# Reading an antibody interface on a helix-turn-helix protein

A helical glutamine, set among lysines and arginines, is the landmark of this site on a helix-turn-helix protein from Bacillota. The binder is an antibody Fv, with heavy (HC) and light (LC) variable domains. Every structure here, and every gain, loss or tie, is computed rather than measured.

Target sequence: MSYIALNTKRLIQSKGLKQKRVAEKAGYNPKKFSDMLNGRKLITADDVLPIAEALEVSANDLLKRPNDIVIKSED

Starting design: VH: QVQLVQSGAEVKKPGASVKVSCKAFGYTFTDYDMHWVRQAPGQGLEWVGWIDPELGLTNYAQKFQGRVTMTRDTSISTAYMELSRLRSDDTAVYYCAREDLEYGPLDIWGQGTMVTVSS VL: DIQMTQSPSSVSASVGDRVTIACRASESIRDDLNWYQQRPGKAPQLLIYAASKLQSGVPSRFSGSGSGTDFTLTINSLQPEDFATYYCQQDLIISLTFGGGTKLEIK

Computed backbone of the complex, before any changes:
Amino acid sequence: MSYIALNTKRLIQSKGLKQKRVAEKAGYNPKKFSDMLNGRKLITADDVLPIAEALEVSANDLLKRPNDIVIKSED
Amino acid sequence: QVQLVQSGAEVKKPGASVKVSCKAFGYTFTDYDMHWVRQAPGQGLEWVGWIDPELGLTNYAQKFQGRVTMTRDTSISTAYMELSRLRSDDTAVYYCAREDLEYGPLDIWGQGTMVTVSS
Amino acid sequence: DIQMTQSPSSVSASVGDRVTIACRASESIRDDLNWYQQRPGKAPQLLIYAASKLQSGVPSRFSGSGSGTDFTLTINSLQPEDFATYYCQQDLIISLTFGGGTKLEIK
């Protein structure tokens, strides 16, 4: 699973969002977006900005090494 | 054929825990989110929580925070819901239900597991 | 949380009747509303999704309408198998909520 896919799924979960709505806001068909996040389709550099904008986060928040997200003391 | 098969009925005493299983058939288990919904006798449907089976990420209804744990074992395509510190008002049928990929309704439901909590 | 209010809580009707069931959300849920049918002793079954789209295999006598906060399920020309309980449910956010249900009984 790519850094982008993992970070995106974690952000959707932490923000309490529905994946289908994030897909639509980013300009994707929900099935295509699901395929991207589950590794059946590639996520390219061109996908980063639309996804980041849909989640209201920076591109860096999607590109972070996953351990940086896990390091937070949230439990 | 696509289906969800749940574990059998449980009778528990107050203060105990229960763990209900939900085994998926006929589809790729890790591709679809799983929800748990309960229904007390003669009552409506109440959402308990959700799990992403790929990563094990969860959200729980506030009412169940601290008492419910949802897990899965991807090697046997099975989701679990464990509810602790049971009380009589936890008596209900507990359903697992799969979320559709495209539009997000709960399109496949398990048969339900009756959990009875009585002294 | 988004609260879902269903009305009526029960309705008595005859075969062939038209029945309308209302569902209201506490805030706008756009078209993110699903309807489920539950027959006695059975698990719920998906009937309508995205406010108005019929699930595969659902008869055309069922229809859904509405957007925002006010939604309606309509059953035209009731059949004996339609006597069941109906639930609306929002899925705008991951914390799903259901309406209280409408029990449809034979008169």

Numbering runs sequentially along each chain, and residues without an HC or LC label belong to the target. At the start, CDR-H2 lies along the helix bearing Lys9 and Gln13, while CDR-H1 meets Arg40. CDR-H3 and the light chain face Lys18, Lys20 and Arg21. Each mutant is made from, and compared with, the best design so far, called the template.

## CDR-H2 from Gln13 to Met1

The HC L57D mutant looks like a large step backward in predicted binding. The leucine rests against Lys9, Arg10 and Gln13, whereas the mutant cannot be placed reliably. Aspartate may seem a natural partner for basic residues, but their long hydrocarbon stems probably favor a nonpolar neighbor.

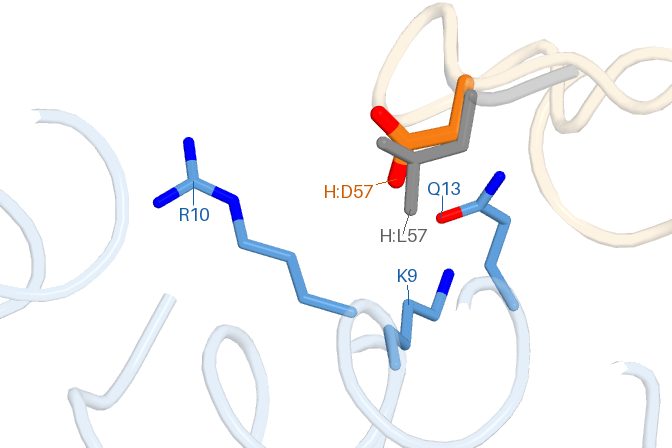
HC L57D is laid onto the template's pose beside Lys9, Arg10 and Gln13, with the old side chain gray, the new one orange and target residues blue. In every panel, a dashed line is a polar contact in that particular model; the discussion ignores those that don't recur across predictions.

HC E54N with LC R30E is predicted to leave binding about unchanged. HC position 54 trades packing on Met1 for a hydrogen bond to Asn38, and LC Glu30 replaces a like-charge encounter with Arg21 by a salt bridge. The effects may cancel, or both may be small. The template stays.

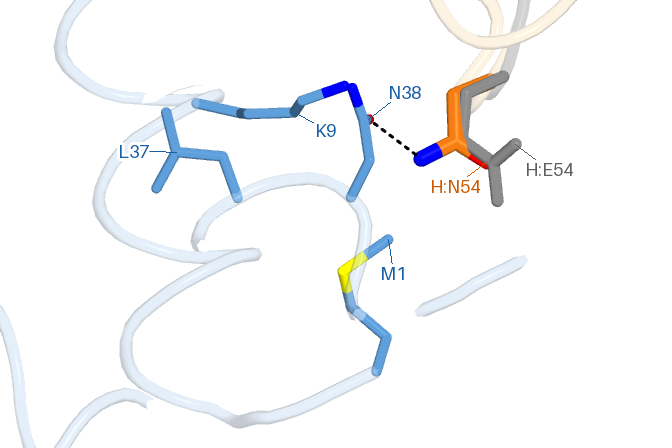
HC E54N is shown with Met1, Lys9, Leu37 and Asn38.

HC E54M is expected to give a better binder than the template. Glutamate lies against Met1 alone, while methionine also reaches Lys9 and Asn38. A flexible, uncharged side chain seems to fit this patch better, and the mutant becomes the template.

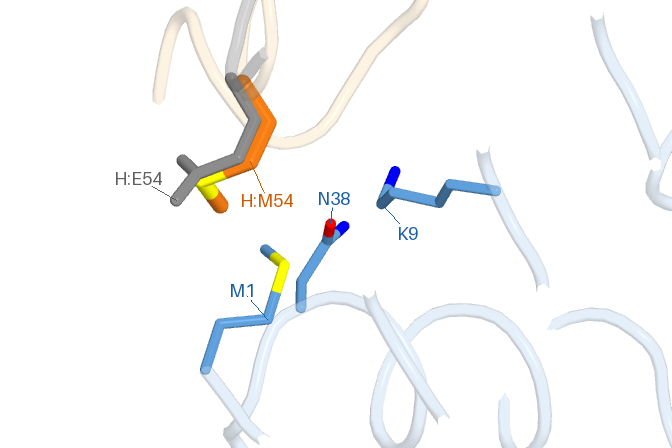
HC E54M is shown with Met1, Lys9 and Asn38.

## CDR-H3 and the Asn38 patch

For HC E102Y with HC Y103T, predicted affinity holds steady. HC Glu102 only grazes the target, whereas tyrosine leans on Pro30 and Lys31. HC position 103 keeps its hydrogen bond to Lys20, which uses the backbone and needs no aromatic ring. LC Asp91 loses its salt bridge to Lys20, perhaps offsetting the new packing, and the pair is not kept.

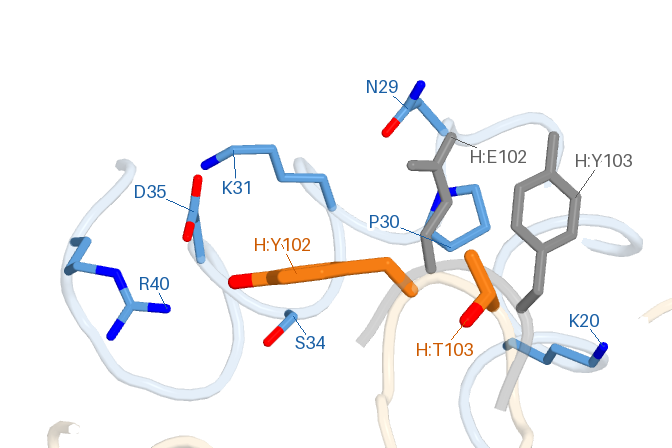
HC E102Y and HC Y103T are shown with target residues including Lys20, Pro30 and Lys31.

The mutant combining HC M54Q and HC Y103L looks like a wash in the predictions, so the template stands. Glutamine still covers Met1 and Asn38 and hydrogen-bonds to Lys9, while leucine preserves the backbone bond to Lys20. Another long, neutral side chain can apparently stand in for methionine, at least in this pairing.

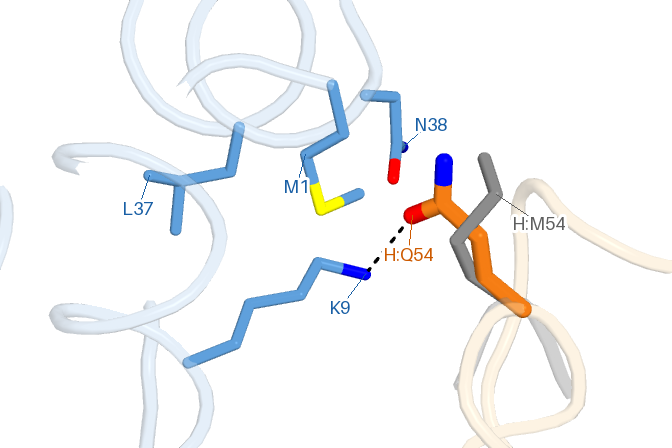
HC M54Q is shown with Met1, Lys9, Leu37 and Asn38.

## The loops at Arg40, Gly16 and Met1

HC D31S with HC Y103D is predicted to weaken binding greatly. Serine reduces the Arg40 salt bridge to a hydrogen bond, while HC Asp103 retains the backbone bond to Lys20. CDR-H2 also loses contacts with Met1, Lys9 and Gln13. Either mutation could be responsible.

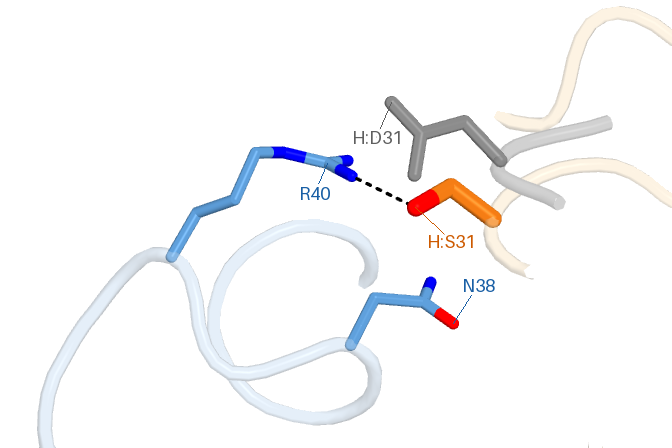
HC D31S is shown with Asn38 and Arg40.

LC R30E with LC I94R is expected to make a far poorer binder. LC Glu30 again pairs with Arg21, but LC position 94 gives up its backbone bond to Gly16 and its packing on Gly16 and Lys18, bonding to Gln13 instead. The antibody shifts, and HC Asp52 loses its salt bridge to Lys9. The new arginine is the likelier culprit, since LC R30E is tolerated in the earlier pair.

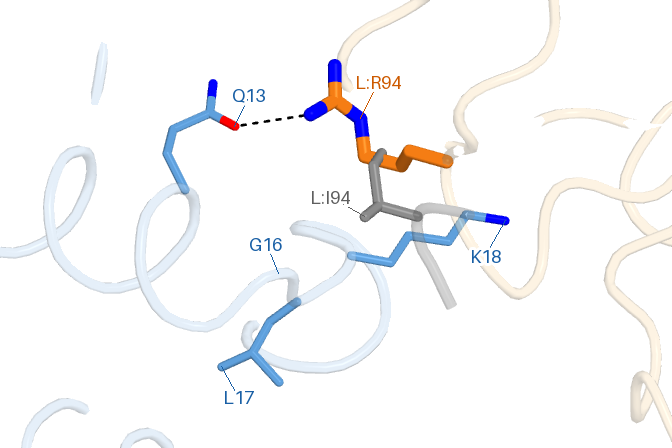
LC I94R is shown with Gln13, Gly16, Leu17 and Lys18.

For HC D31Y with HC L55Q, predicted affinity falls sharply. Tyrosine removes the charge that pairs with Arg40, and glutamine puts a polar group where leucine nestles against Met1, Leu6 and Lys9. No dependable pose emerges, and the two effects cannot be separated.

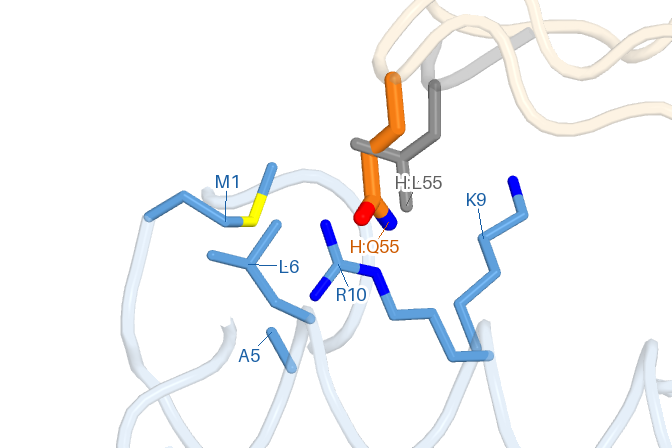
HC L55Q is shown with Met1, Ala5, Leu6, Lys9 and Arg10.

The HC M54N mutant looks like a major setback in modelled binding. Asparagine hydrogen-bonds to Asn38 but loses methionine's packing, the pose moves, and HC Leu57 comes off Arg10. Given how glutamine fares here, short reach is a more plausible explanation than polarity.

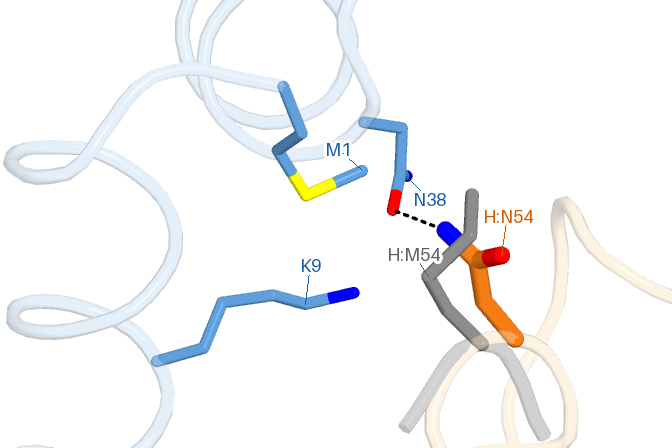
HC M54N is shown with Met1, Lys9 and Asn38.

## The heavy-chain loops around Lys9, Gln13 and Lys20

HC P53L with HC Y103T is predicted to strengthen binding. Neither residue at HC position 53 touches the target consistently, and threonine keeps the backbone bond to Lys20. Elsewhere, HC Leu101 settles against Gln19 and HC Glu102 against Lys31, LC Asp91 switches from Lys20 to Lys18, and HC Met54 leaves Lys9. The mutated residues' own contacts do not explain the gain, though the loops may be adjusting. Both mutations enter the template.

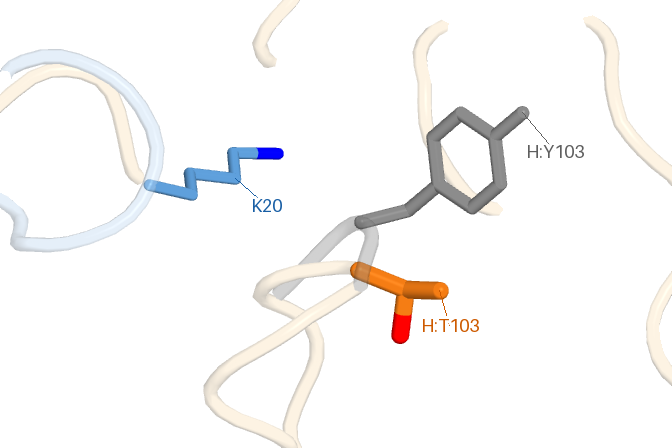
HC Y103T is shown with Lys20.

HC D52N is expected to bind less well than this template. Aspartate forms a salt bridge with Lys9, which asparagine merely brushes. Because the two side chains are nearly the same size, the comparison points to the value of the charge.

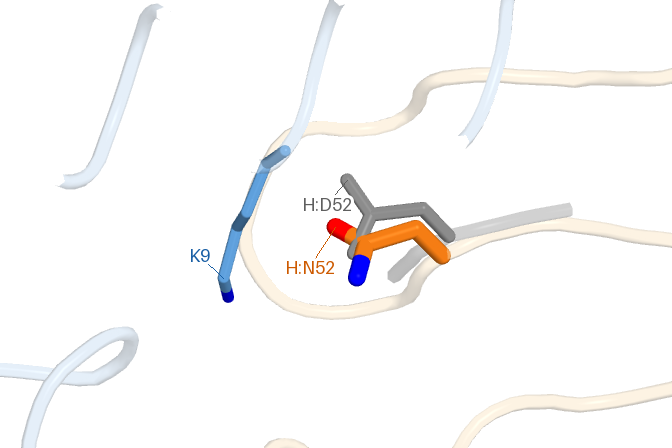
HC D52N is shown with Lys9.

For HC D31Q with HC N59Y, computed affinity declines. Glutamine touches Arg40 without a salt bridge, and tyrosine lies on Gly16 instead of hydrogen-bonding to the Gln13 backbone. Both exchange a specific polar interaction for packing, apparently a poor trade overall.

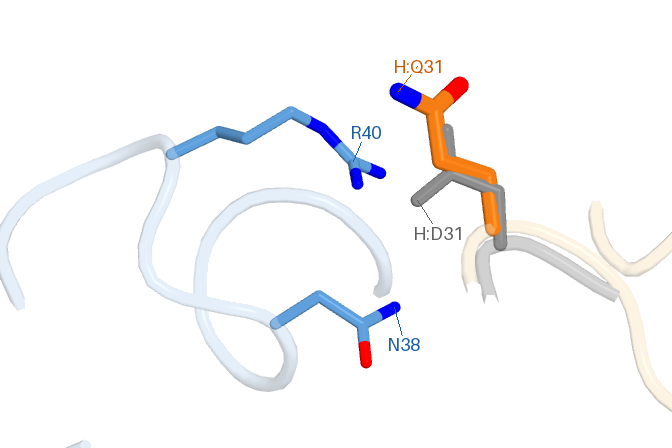
HC D31Q is shown with Asn38 and Arg40.

The mutant carrying HC L57H and LC D31W looks far worse in the predictions. Histidine stays against Gln13 but loses Arg10, and tryptophan forfeits the salt bridge from LC Asp31 to Arg21. The HC Asp52 bridge to Lys9 also goes, as do the bonds from HC Thr58 and HC Asn59 to Gln13. HC Leu57 may help seat its whole loop, although this pair does not isolate it.

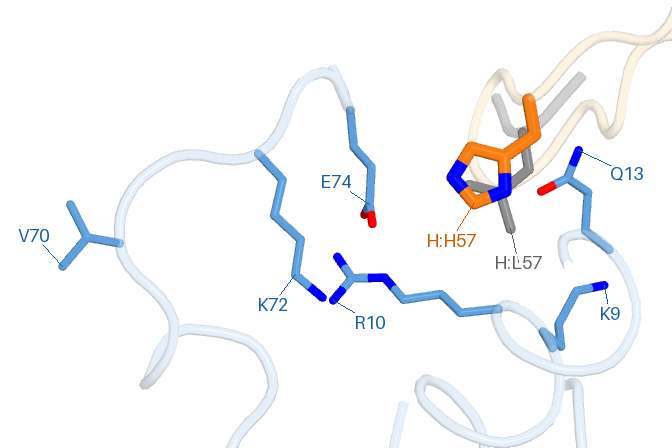
HC L57H is shown with target residues including Lys9, Arg10 and Gln13.

## The charges at Arg21 and Lys9

LC R30E with LC D32E is predicted to improve binding. LC Glu30 turns repulsion from Arg21 into a salt bridge. The longer LC Glu32 keeps the bridges to Lys20 and Arg21 and adds packing against Arg21. These gains seem to outweigh its closeness to Glu24 and the loss of the HC Thr103 backbone bond to Lys20. The pair shares the credit and joins the template.

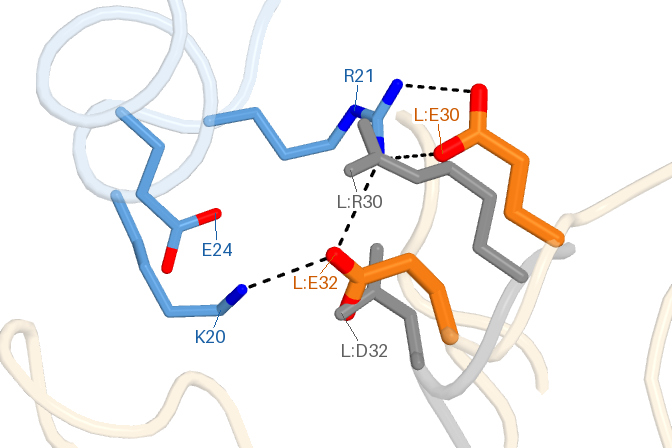
LC D32E and LC R30E are shown with Lys20, Arg21 and Glu24.

HC D52K with HC T103Q is expected to give a much poorer binder. No reliable pose is found. HC Thr103 hardly touches Lys20 in the template, so suspicion falls on HC Lys52, which puts a positive charge where Lys9 had a negative partner.

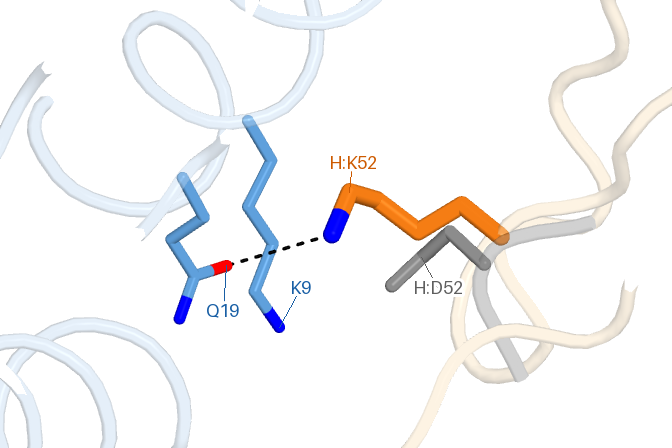
HC D52K is shown with Lys9 and Gln19.

## CDR-L3 and CDR-H3 around Lys18

For HC G104A with LC L92Q, predicted affinity drops. Alanine loses glycine's backbone hydrogen bond to Lys18, and the LC Asp91 bridge to that lysine disappears too. Glutamine keeps leucine's packing on Arg21 and adds a hydrogen bond, which apparently does not compensate.

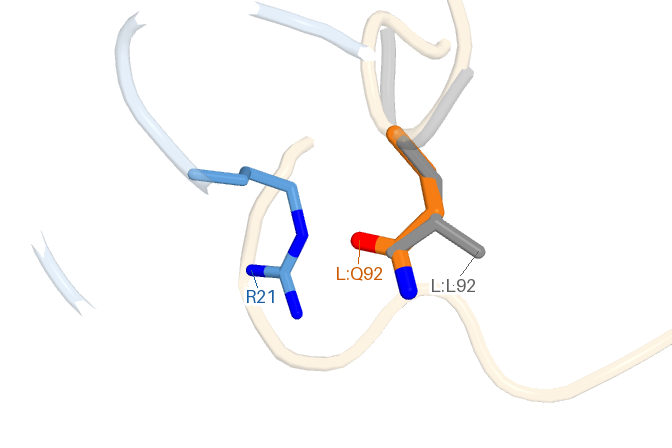
LC L92Q is shown with Arg21.

The LC I93V mutant looks like a tie in modelled binding and is not carried forward. Both side chains only skim Gly16 and Lys18, so trimming one carbon plausibly matters little, despite small changes in other contacts.

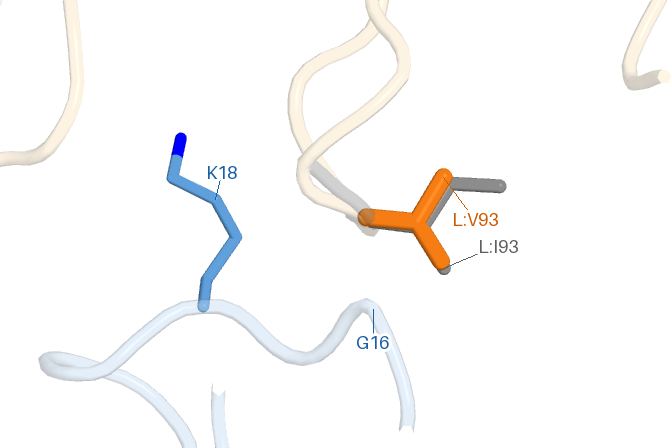
LC I93V is shown with Gly16 and Lys18.

HC W50K with HC G104E is predicted to weaken binding severely. Lysine does not replace tryptophan's packing on Gln13, and nearby CDR-H2 contacts loosen. Glutamate lies against Lys18 and Lys20 without forming a salt bridge, while Lys18 loses both the backbone bond and its bridge to LC Asp91. Alanine's mutant shows the same losses at Lys18, suggesting little room for a side chain at HC position 104.

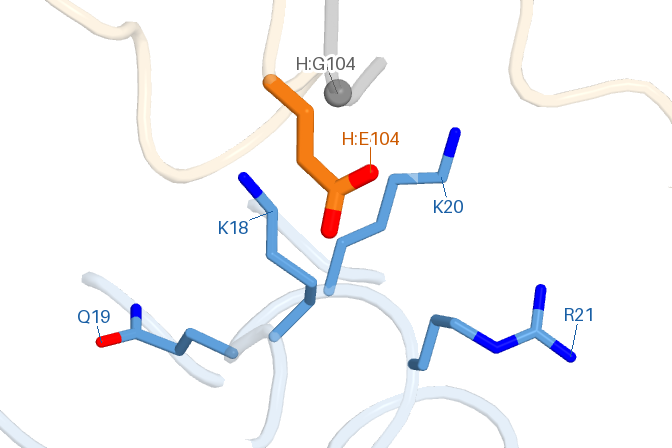
HC G104E is shown with Lys18, Gln19, Lys20 and Arg21.

## The whole interface

The best design carries HC P53L, E54M and Y103T with LC R30E and D32E. It is predicted to bind far better than the start, with a confidently modelled interface.

Final design: VH: QVQLVQSGAEVKKPGASVKVSCKAFGYTFTDYDMHWVRQAPGQGLEWVGWIDLMLGLTNYAQKFQGRVTMTRDTSISTAYMELSRLRSDDTAVYYCAREDLETGPLDIWGQGTMVTVSS VL: DIQMTQSPSSVSASVGDRVTIACRASESIEDELNWYQQRPGKAPQLLIYAASKLQSGVPSRFSGSGSGTDFTLTINSLQPEDFATYYCQQDLIISLTFGGGTKLEIK

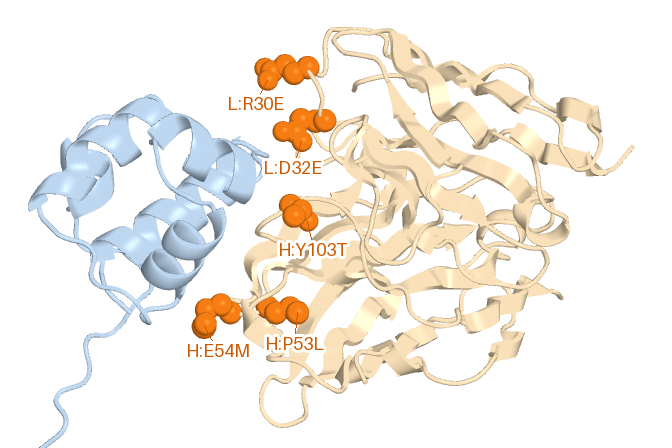
The final complex is shown with the target pale blue, the binder pale orange and the side chains that differ from the start as orange spheres.

The predictions favor acidic partners for this basic surface: HC Asp31 for Arg40, HC Asp52 for Lys9, HC Glu99 and LC Asp91 for Lys18, LC Glu30 for Arg21, and LC Glu32 for both Lys20 and Arg21. They also favor nonpolar packing from HC Trp50, HC Leu55 and HC Leu57 along the Gln13 helix, from LC Ile94 at Gly16 and from LC Leu92 at Arg21. HC position 54 does best with a long, uncharged side chain. HC Thr58 and HC Asn59 supply hydrogen bonds to Gln13, and HC Gly104 offers its backbone to Lys18. HC Leu53 and HC Thr103 are favored as a pair, while LC position 93 accepts either isoleucine or valine.

Single mutations argue against aspartate at HC 57, asparagine at HC 54 and removing the charge at HC 52. Paired mutations, less decisively, argue against losing the acid at HC 31, adding a side chain at HC 104, or placing basic residues at HC 50, HC 52 or LC 94. Negative charge is predicted to help where it can meet the tip of a lysine or arginine, while nonpolar side chains suit the stems.